The target is a ubiquitin-like domain-containing protein from Eubacteriales, and the sequence used here may be just one domain of it. The site combines its charged N-terminal stretch, neighbouring strands and loops, and a hydrophobic helical surface.

Target sequence: MDKINVEVIVPAINKKYEFLLPIVMKVNVAKQLMTGIVCNLEGINFDNENLMLCYIDKGEEIGSNLSIEEAGIKDGSKLLMV

Starting antibody Fv: VH: QVQLQESGPGLVKPSETLSLTCTVSGFSKGYVYYHWVRQAPGKGLEWLGVIKDSGNTDYNTPFTSRLTISVDTSKNQFSLKLSSVTAADTAVYYCARVDLLSREHWGQGTLVTVSS VL: EIVLTQSPDFQSVTPKEKVTITCRASQSVSTRLHWYQQKPDQSPKLLIKHATTRESGIPSRFSGSGSGTDFTLTINSLEAEDAATYYCQQDDGFLITFGQGTKLEIK

Predicted structure:
Amino acid sequence: MDKINVEVIVPAINKKYEFLLPIVMKVNVAKQLMTGIVCNLEGINFDNENLMLCYIDKGEEIGSNLSIEEAGIKDGSKLLMV
Amino acid sequence: QVQLQESGPGLVKPSETLSLTCTVSGFSKGYVYYHWVRQAPGKGLEWLGVIKDSGNTDYNTPFTSRLTISVDTSKNQFSLKLSSVTAADTAVYYCARVDLLSREHWGQGTLVTVSS
Amino acid sequence: EIVLTQSPDFQSVTPKEKVTITCRASQSVSTRLHWYQQKPDQSPKLLIKHATTRESGIPSRFSGSGSGTDFTLTINSLEAEDAATYYCQQDDGFLITFGQGTKLEIK
Repeated sequence: MDKINVEVIVPAINKKYEFLLPIVMKVNVAKQLMTGIVCNLEGINFDNENLMLCYIDKGEEIGSNLSIEEAGIKDGSKLLMV
Repeated sequence: QVQLQESGPGLVKPSETLSLTCTVSGFSKGYVYYHWVRQAPGKGLEWLGVIKDSGNTDYNTPFTSRLTISVDTSKNQFSLKLSSVTAADTAVYYCARVDLLSREHWGQGTLVTVSS
Repeated sequence: EIVLTQSPDFQSVTPKEKVTITCRASQSVSTRLHWYQQKPDQSPKLLIKHATTRESGIPSRFSGSGSGTDFTLTINSLEAEDAATYYCQQDDGFLITFGQGTKLEIK
């Protein structure tokens, strides 16, 4: 409905996560929340300012001020967090 | 770990307002959706509504005129009010929390009986 | 309103056998279809999310398949503790709906 299922791959720790993201959420907000969750789950400390959220196909950084929907991210999309 | 507990009166008179509170303990921070679901004795599950992290609500169609869901973030609580109840509103009421990882936490349920 | 119709309503099954429960949606819900187990006097427990993804801690004998309008929950090699009522649920629209439930009993 208003949330989509997105797989986020974190190569630095060889992990991937399935997130349920509201399509109206800004990409920068999603990145901040997901980084916090990953750090908490894994007991590690990533610096959110140094991470990029990228499209898996091209490795291109996703515009941070776009919403999930505006960025063209769809249900079942795969993203990289690098 | 996140835990949810419903509380409120187990008996409500017809025409009055059913009022329940769900208290969330353990990890509570994050972008979450809070749901209310009920189950009449011997019957299936019925979704009542949701309050989203934004404060916006969606209510199931039969309940739009009678249902209010609200949240009190200072108390880690969210609430259900269902007005003008009848015997048909007798059910076990569940609260549930869904996070960004699609993890769900459900309360144990509380029976509310509507009777004179 | 998206109506979910489960089949069968009730099934009595022998341990170690394969059990199949179906859920049919009145319109496409893509993969936004989830399966719950509910034992007597307990809250529902999420088994399968997004049609095929097993929730953490759920035994591998549970699997889900399908997309669009036709979905299946499969229990390969039924255990005694699997006696419960099973519900499908969709969240493709903003209005969430549940199937009517399928009760499994052990012979």

All structures and outcomes here are computed predictions, with no experimental check. Numbering runs sequentially along each chain.

At the start, heavy-chain Leu100 makes a backbone-to-backbone hydrogen bond with target Leu20 and, together with heavy-chain Leu101, covers target Phe19, Leu33 and Ile37. Heavy-chain Tyr33 and Lys52 engage target Asp2.

The first candidate is heavy-chain p.Thr57Tyr + light-chain p.Phe94Ser. Thr57 has no stable contact, and Phe94 grazes target Met1. Put simply, the pair is predicted to make this binder stick less tightly. No reliable pose emerges to explain why, and the starting design remains the current lead.

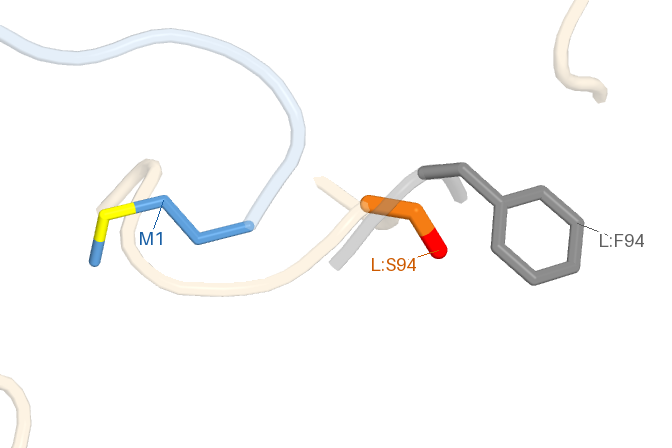
Light-chain p.Phe94Ser beside target Met1, with the old side chain gray, the new one orange and target residues blue. Throughout, dashed lines are the polar contacts of just the one model drawn; the text counts only contacts that most of the models share.

Next comes heavy-chain p.Thr57Tyr alone, replacing that same unengaged CDR-H2 threonine. The way I see it, this swap is a predicted loss for binding. The pose is again uncertain, so I can say only that tyrosine does not suit this background.

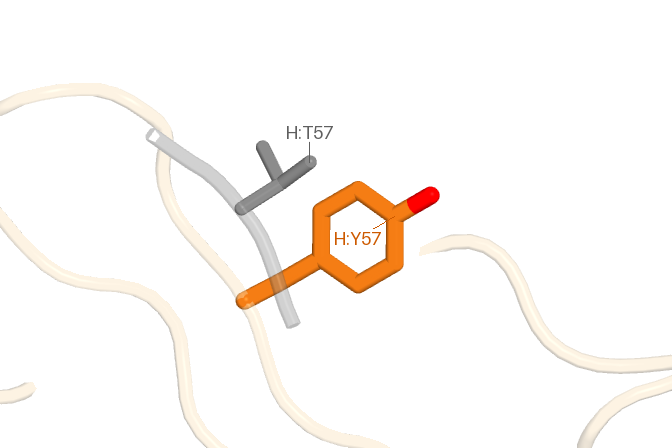
Heavy-chain p.Thr57Tyr, with no target residue near enough to draw.

Heavy-chain p.Tyr31Asn + p.Asp58Asn replaces a CDR-H1 ring resting on target Pro22 and Met25, and an aspartate with no lasting contact. Bottom line on this pair: poorer predicted binding. The new contacts cannot be placed, though a small polar amide would plausibly cover those hydrophobic residues less well.

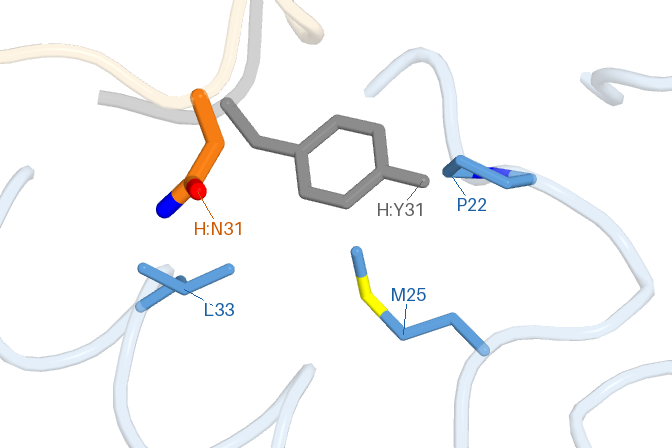
Heavy-chain p.Tyr31Asn overlaid on the earlier pose, with target Pro22, Met25 and Leu33.

Heavy-chain p.Tyr31Arg + p.Tyr33Phe + p.Val98Tyr changes that ring again. Tyr33 hydrogen-bonds to target Asp2 and leans on target Lys3, which Val98 brushes. The trio is expected to weaken binding. Without a dependable pose, a lost ring, a lost hydroxyl and added bulk are all possible causes.

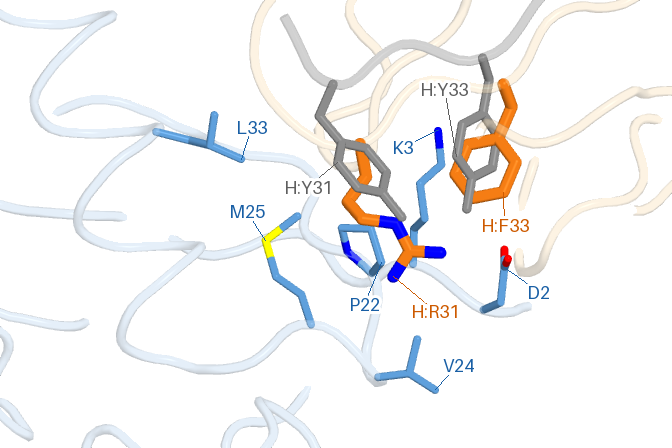
Heavy-chain p.Tyr31Arg + p.Tyr33Phe overlaid on the earlier pose, near target Asp2, Lys3, Pro22 and Met25.

Heavy-chain p.Lys52Leu + light-chain p.Phe94Ser replaces the lysine salt-bridged to target Asp2 and the phenylalanine grazing target Met1. Predicted affinity after these swaps: improved, making this the current lead. Leu52 lightly meets target Met1, Pro22 and Val24, while Ser94 forms a backbone-to-backbone hydrogen bond with Met1. Heavy-chain Tyr33 trades its bond to target Asp2 for contact with Pro22, and light-chain Asp91 gains a salt bridge to target Lys3. I suspect the pair lets the target's N-terminus settle differently.

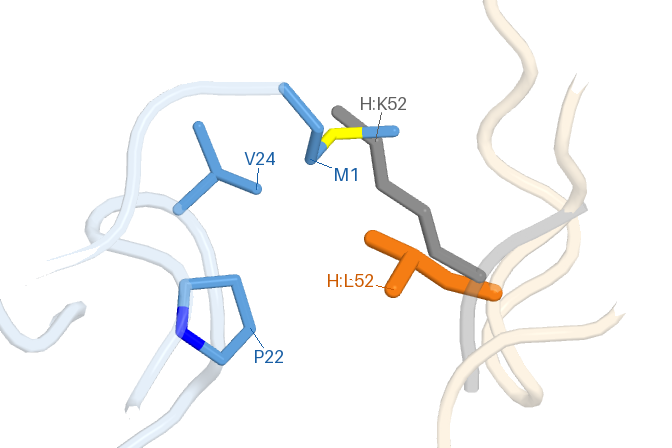
Heavy-chain p.Lys52Leu near target Met1, Pro22 and Val24, with the old binder overlaid on the new pose.

On this background, heavy-chain p.Thr57Tyr returns, with Thr57 still lacking a stable partner. Put simply, the swap is predicted to make this binder stick far more tightly, and it is kept. Tyr57 only skims target Met1, while heavy-chain Tyr33 gains a hydrogen bond to the backbone of target Leu20. Those contacts hardly explain so large a gain. This design differs from the first candidate only by heavy-chain Leu52, which suggests the leucine supports a pose in which the tyrosine can help.

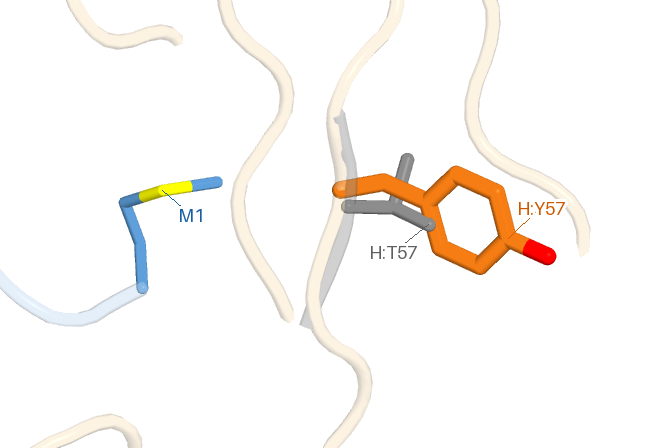
Heavy-chain p.Thr57Tyr near target Met1, with the old binder overlaid on the new pose.

The next candidate is heavy-chain p.Ser102Ile + light-chain p.Arg32Phe + p.His50Tyr. Ser102 brushes target Asn5 and Leu20. Both light-chain residues hydrogen-bond to Asn5, and Arg32 also forms a salt bridge with target Asp75, close to the like charge of target Lys3. The way I see it, this set is a large predicted loss for binding. No trustworthy pose results, but bulky, less polar side chains probably suit this polar patch badly.

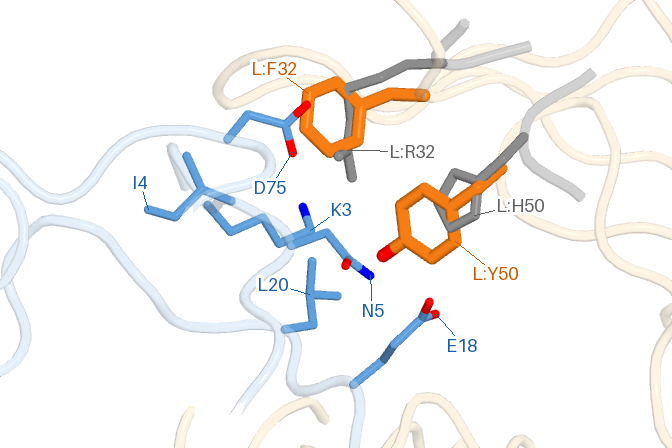
Light-chain p.Arg32Phe + p.His50Tyr near target Lys3, Asn5, Glu18 and Asp75.

In heavy-chain p.Phe27Thr + p.Val50Met + light-chain p.Asp91Tyr, Phe27 has no regular contact, Val50 grazes target Met1, and Asp91 holds the salt bridge to target Lys3. Bottom line on these swaps: improved predicted binding, and all three enter the current lead. Tyr91 lies against target Leu20, while Thr27 and Met50 touch as little as their predecessors. Light-chain Ser30 and Thr31 gain hydrogen bonds to target Asp75 as light-chain Arg32 loses its salt bridge, and light-chain Ser94 loses its bond to Met1. The new packing and bonds may outweigh those losses.

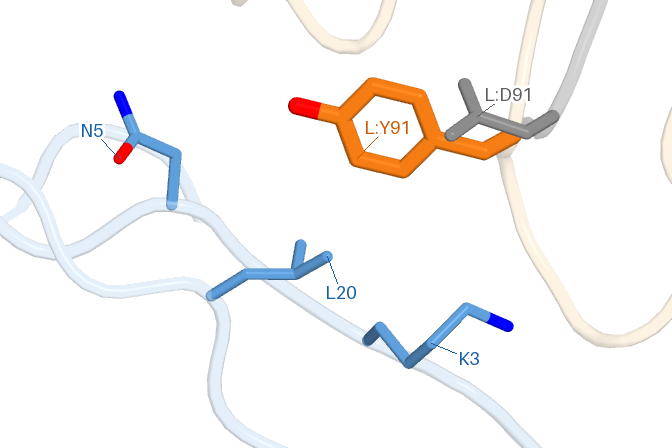
Light-chain p.Asp91Tyr with target Lys3, Asn5 and Leu20.

Heavy-chain p.Met50Val + light-chain p.Tyr91Asp + p.Asp92Tyr reverts the residues beside target Met1 and Leu20 and changes an unengaged CDR-L3 aspartate. The combination is expected to weaken binding. Asp91 regains its salt bridge to target Lys3, Val50 grazes Met1, and Tyr92 finds no partner. The cost may lie in the hydrogen bonds lost between light-chain Ser30 and Thr31 and target Asp75.

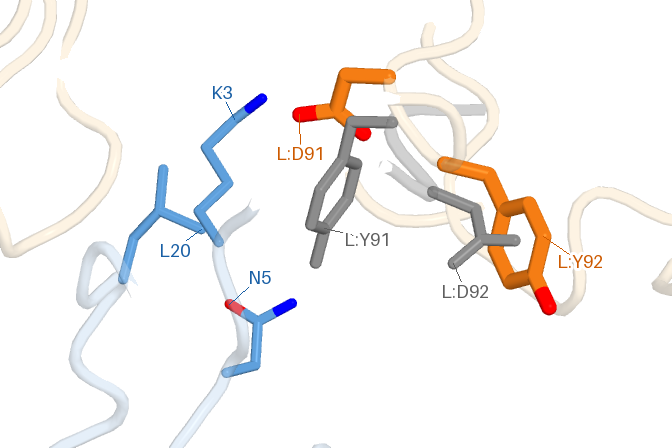
Light-chain p.Tyr91Asp + p.Asp92Tyr with target Lys3, Asn5 and Leu20.

Light-chain p.Tyr91Asp alone takes the ring off target Leu20. Predicted affinity after this swap: sharply reduced. Asp91 now only just reaches target Lys3, without a salt bridge, and the same hydrogen bonds to target Asp75 disappear. With heavy-chain Met50 present, aspartate apparently gives little in return for the ring.

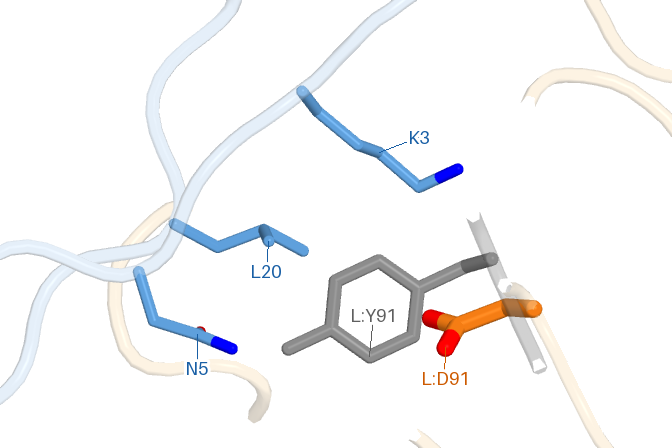
Light-chain p.Tyr91Asp beside target Lys3, Asn5 and Leu20.

Next is heavy-chain p.Asn56Glu + light-chain p.Arg32Gln + p.Glu55Leu. Asn56 skims target Met1, Arg32 rests against target Ile4 and Asp75, and Glu55 has no stable contact. Put simply, these swaps are predicted to loosen the binder's hold. Glu56 presses on Met1, Gln32 hydrogen-bonds to Asp75, and Leu55 stays unengaged. However, light-chain Ser30 and Thr31 each lose a bond to Asp75, so glutamine may displace more than it adds.

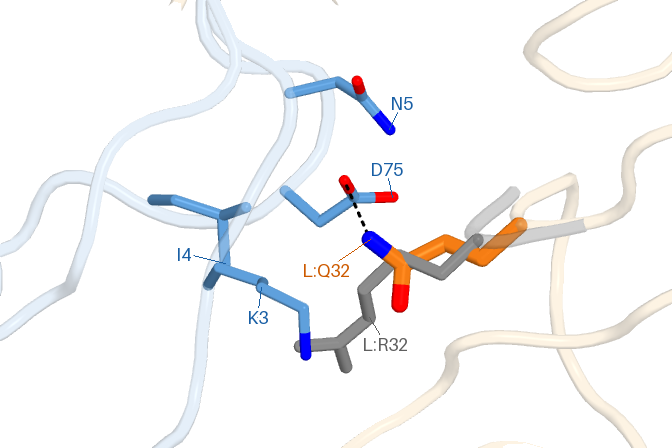
Light-chain p.Arg32Gln with target Lys3, Ile4, Asn5 and Asp75.

Heavy-chain p.Val32Ala + p.Met50Val + light-chain p.Tyr91Asp trims a CDR-H1 valine with no lasting contact and again reverts the residues beside target Met1 and Leu20. The way I see it, this is a predicted gain for binding, and it becomes the current lead. Asp91 packs and forms a salt bridge with target Lys3, Val50 grazes Met1, and Ala32 stays off the target. Light-chain hydrogen bonds to target Asp75 are lost here too, so their loss alone cannot explain the earlier setbacks. Ala32 may help seat its loop, but the contacts do not show that.

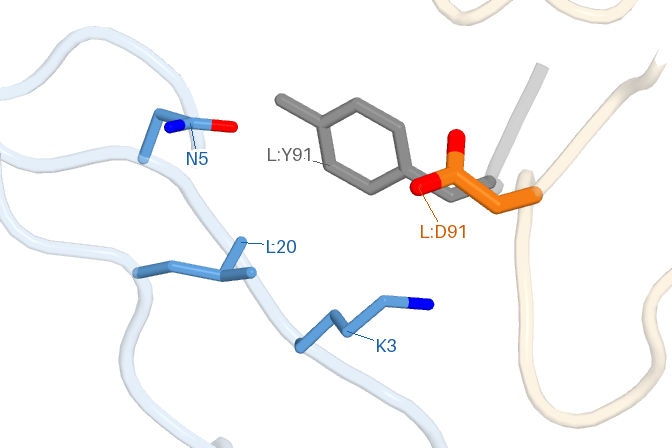
Light-chain p.Tyr91Asp in this candidate, with target Lys3, Asn5 and Leu20.

Heavy-chain p.Ser102Gly removes a CDR-H3 side chain that brushes target Asn5 and Leu20. Bottom line on this swap: predicted binding essentially unaffected, so the current lead stands. Gly102 still skims Leu20, suggesting the hydroxyl contributes little.

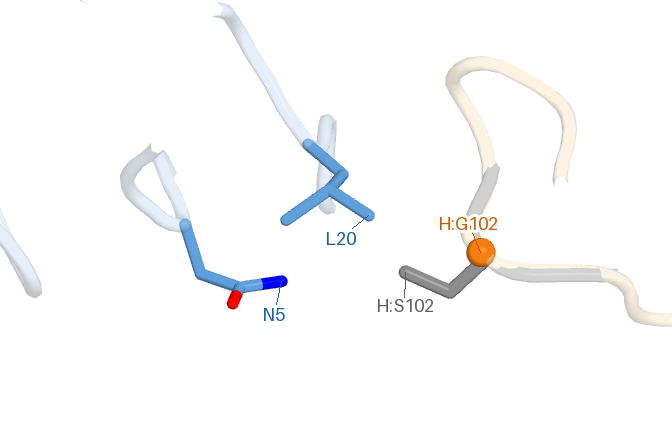
Heavy-chain p.Ser102Gly with target Asn5 and Leu20.

Heavy-chain p.Tyr33Ile + p.Leu100Val + p.Ser102Met changes that serine and two residues hydrogen-bonded to the backbone of target Leu20. Tyr33 also covers target Lys3, Leu20 and Pro22, while Leu100 contacts target Leu33 and Ile37. The set is expected to weaken binding greatly. The pose is unresolved, but shorter, beta-branched residues probably cannot fill the same space, and isoleucine has no hydroxyl to offer.

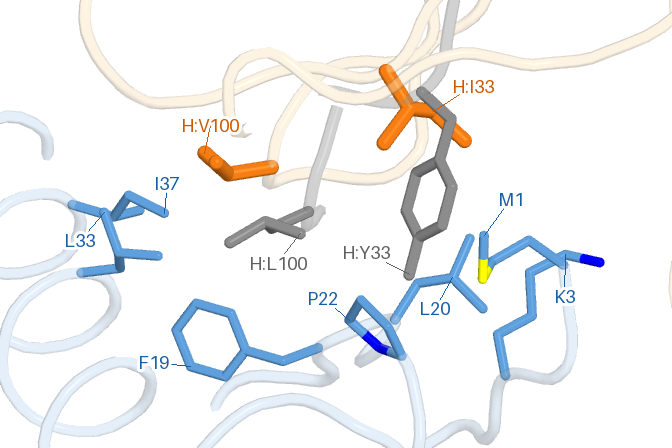
Heavy-chain p.Tyr33Ile + p.Leu100Val overlaid on the earlier pose, near target Lys3, Leu20, Pro22, Leu33 and Ile37.

In heavy-chain p.Leu52Thr + p.Val98Ile, Leu52 sits against target Met1 and Pro22, and Val98 grazes target Leu20. Predicted affinity after the pair: about unchanged, and neither swap is kept. Thr52 retains the Met1 contact, and Ile98 still grazes Leu20. Heavy-chain Tyr31 picks up Pro22, perhaps compensating for the smaller threonine.

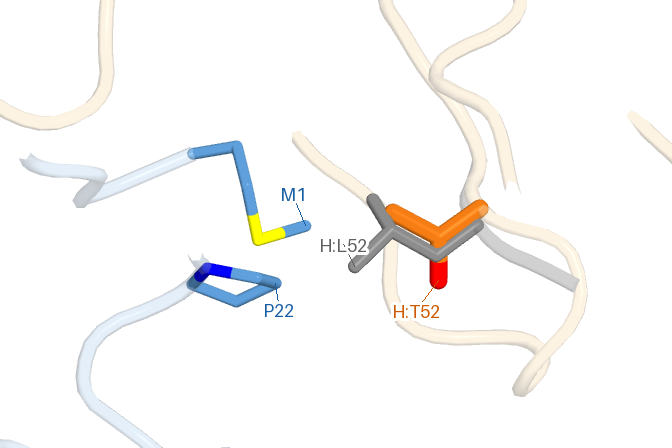
Heavy-chain p.Leu52Thr with target Met1 and Pro22.

Heavy-chain p.Tyr31Ile + light-chain p.Ser94His replaces the ring spanning target Met25 and Leu33 and the serine nestled against, and backbone-bonded to, target Met1. Put simply, the pair is predicted to make this binder stick far less tightly. Ile31 reaches only Leu33. His94 keeps the backbone bond but leans on target Asp2, and heavy-chain Asp58 stops packing against Met1. Poorer coverage of either methionine could be responsible.

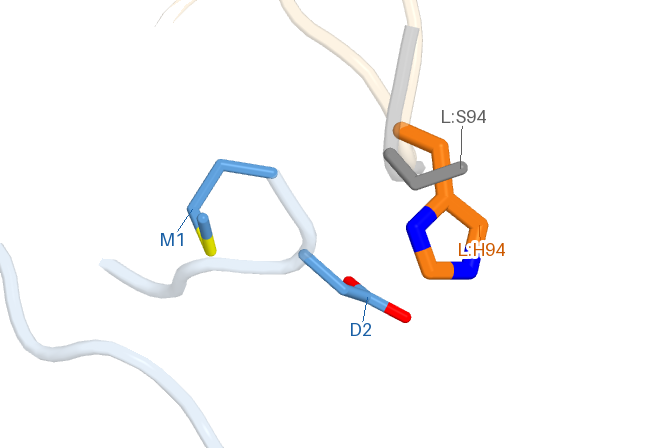
Light-chain p.Ser94His with target Met1 and Asp2.

The best design overall carries heavy-chain p.Phe27Thr + p.Val32Ala + p.Lys52Leu + p.Thr57Tyr + light-chain p.Phe94Ser. It is predicted to bind far better than the start, with a confidently modelled interface.

Its sequence: VH: QVQLQESGPGLVKPSETLSLTCTVSGTSKGYAYYHWVRQAPGKGLEWLGVILDSGNYDYNTPFTSRLTISVDTSKNQFSLKLSSVTAADTAVYYCARVDLLSREHWGQGTLVTVSS VL: EIVLTQSPDFQSVTPKEKVTITCRASQSVSTRLHWYQQKPDQSPKLLIKHATTRESGIPSRFSGSGSGTDFTLTINSLEAEDAATYYCQQDDGSLITFGQGTKLEIK

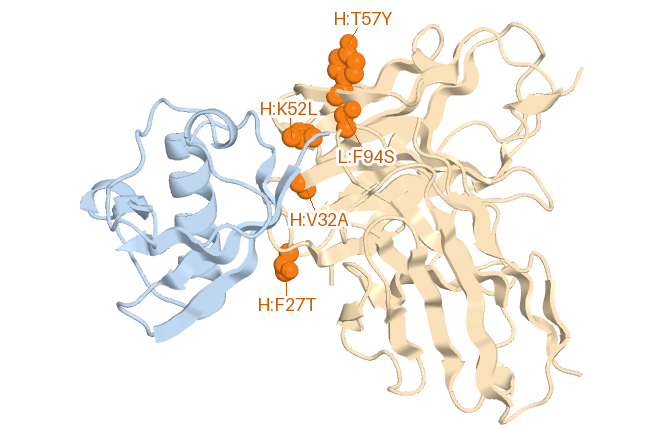
The whole final complex, target pale blue and binder pale orange, with side chains that differ from the start as orange spheres.

The predictions favor a hydrophobic centre secured by hydrogen bonds to the target's backbone. Heavy-chain Leu100 and Leu101 cover target Phe19, Leu33, Ile37 and Leu41, while heavy-chain Tyr31 and Tyr33 cover target Met25 and Pro22. Leu100 and Tyr33 also hold the backbone of target Leu20.

Around target Met1, they favor an uncharged residue at heavy-chain 52, a small serine at light-chain 94 and, in that setting, heavy-chain Tyr57, with heavy-chain Asp58 bonding to the methionine's backbone. The polar edge suits light-chain Arg32 against target Asn5 and Asp75, and light-chain Asp91 against target Lys3 when heavy-chain 50 is valine. With methionine there, tyrosine is preferred at light-chain 91.

They disfavor combinations that remove the CDR-H1 contact rings, shorten heavy-chain Leu100 or crowd the polar edge with hydrophobic bulk. They also caution against judging a swap in only one background, since its neighbours can reverse the outcome.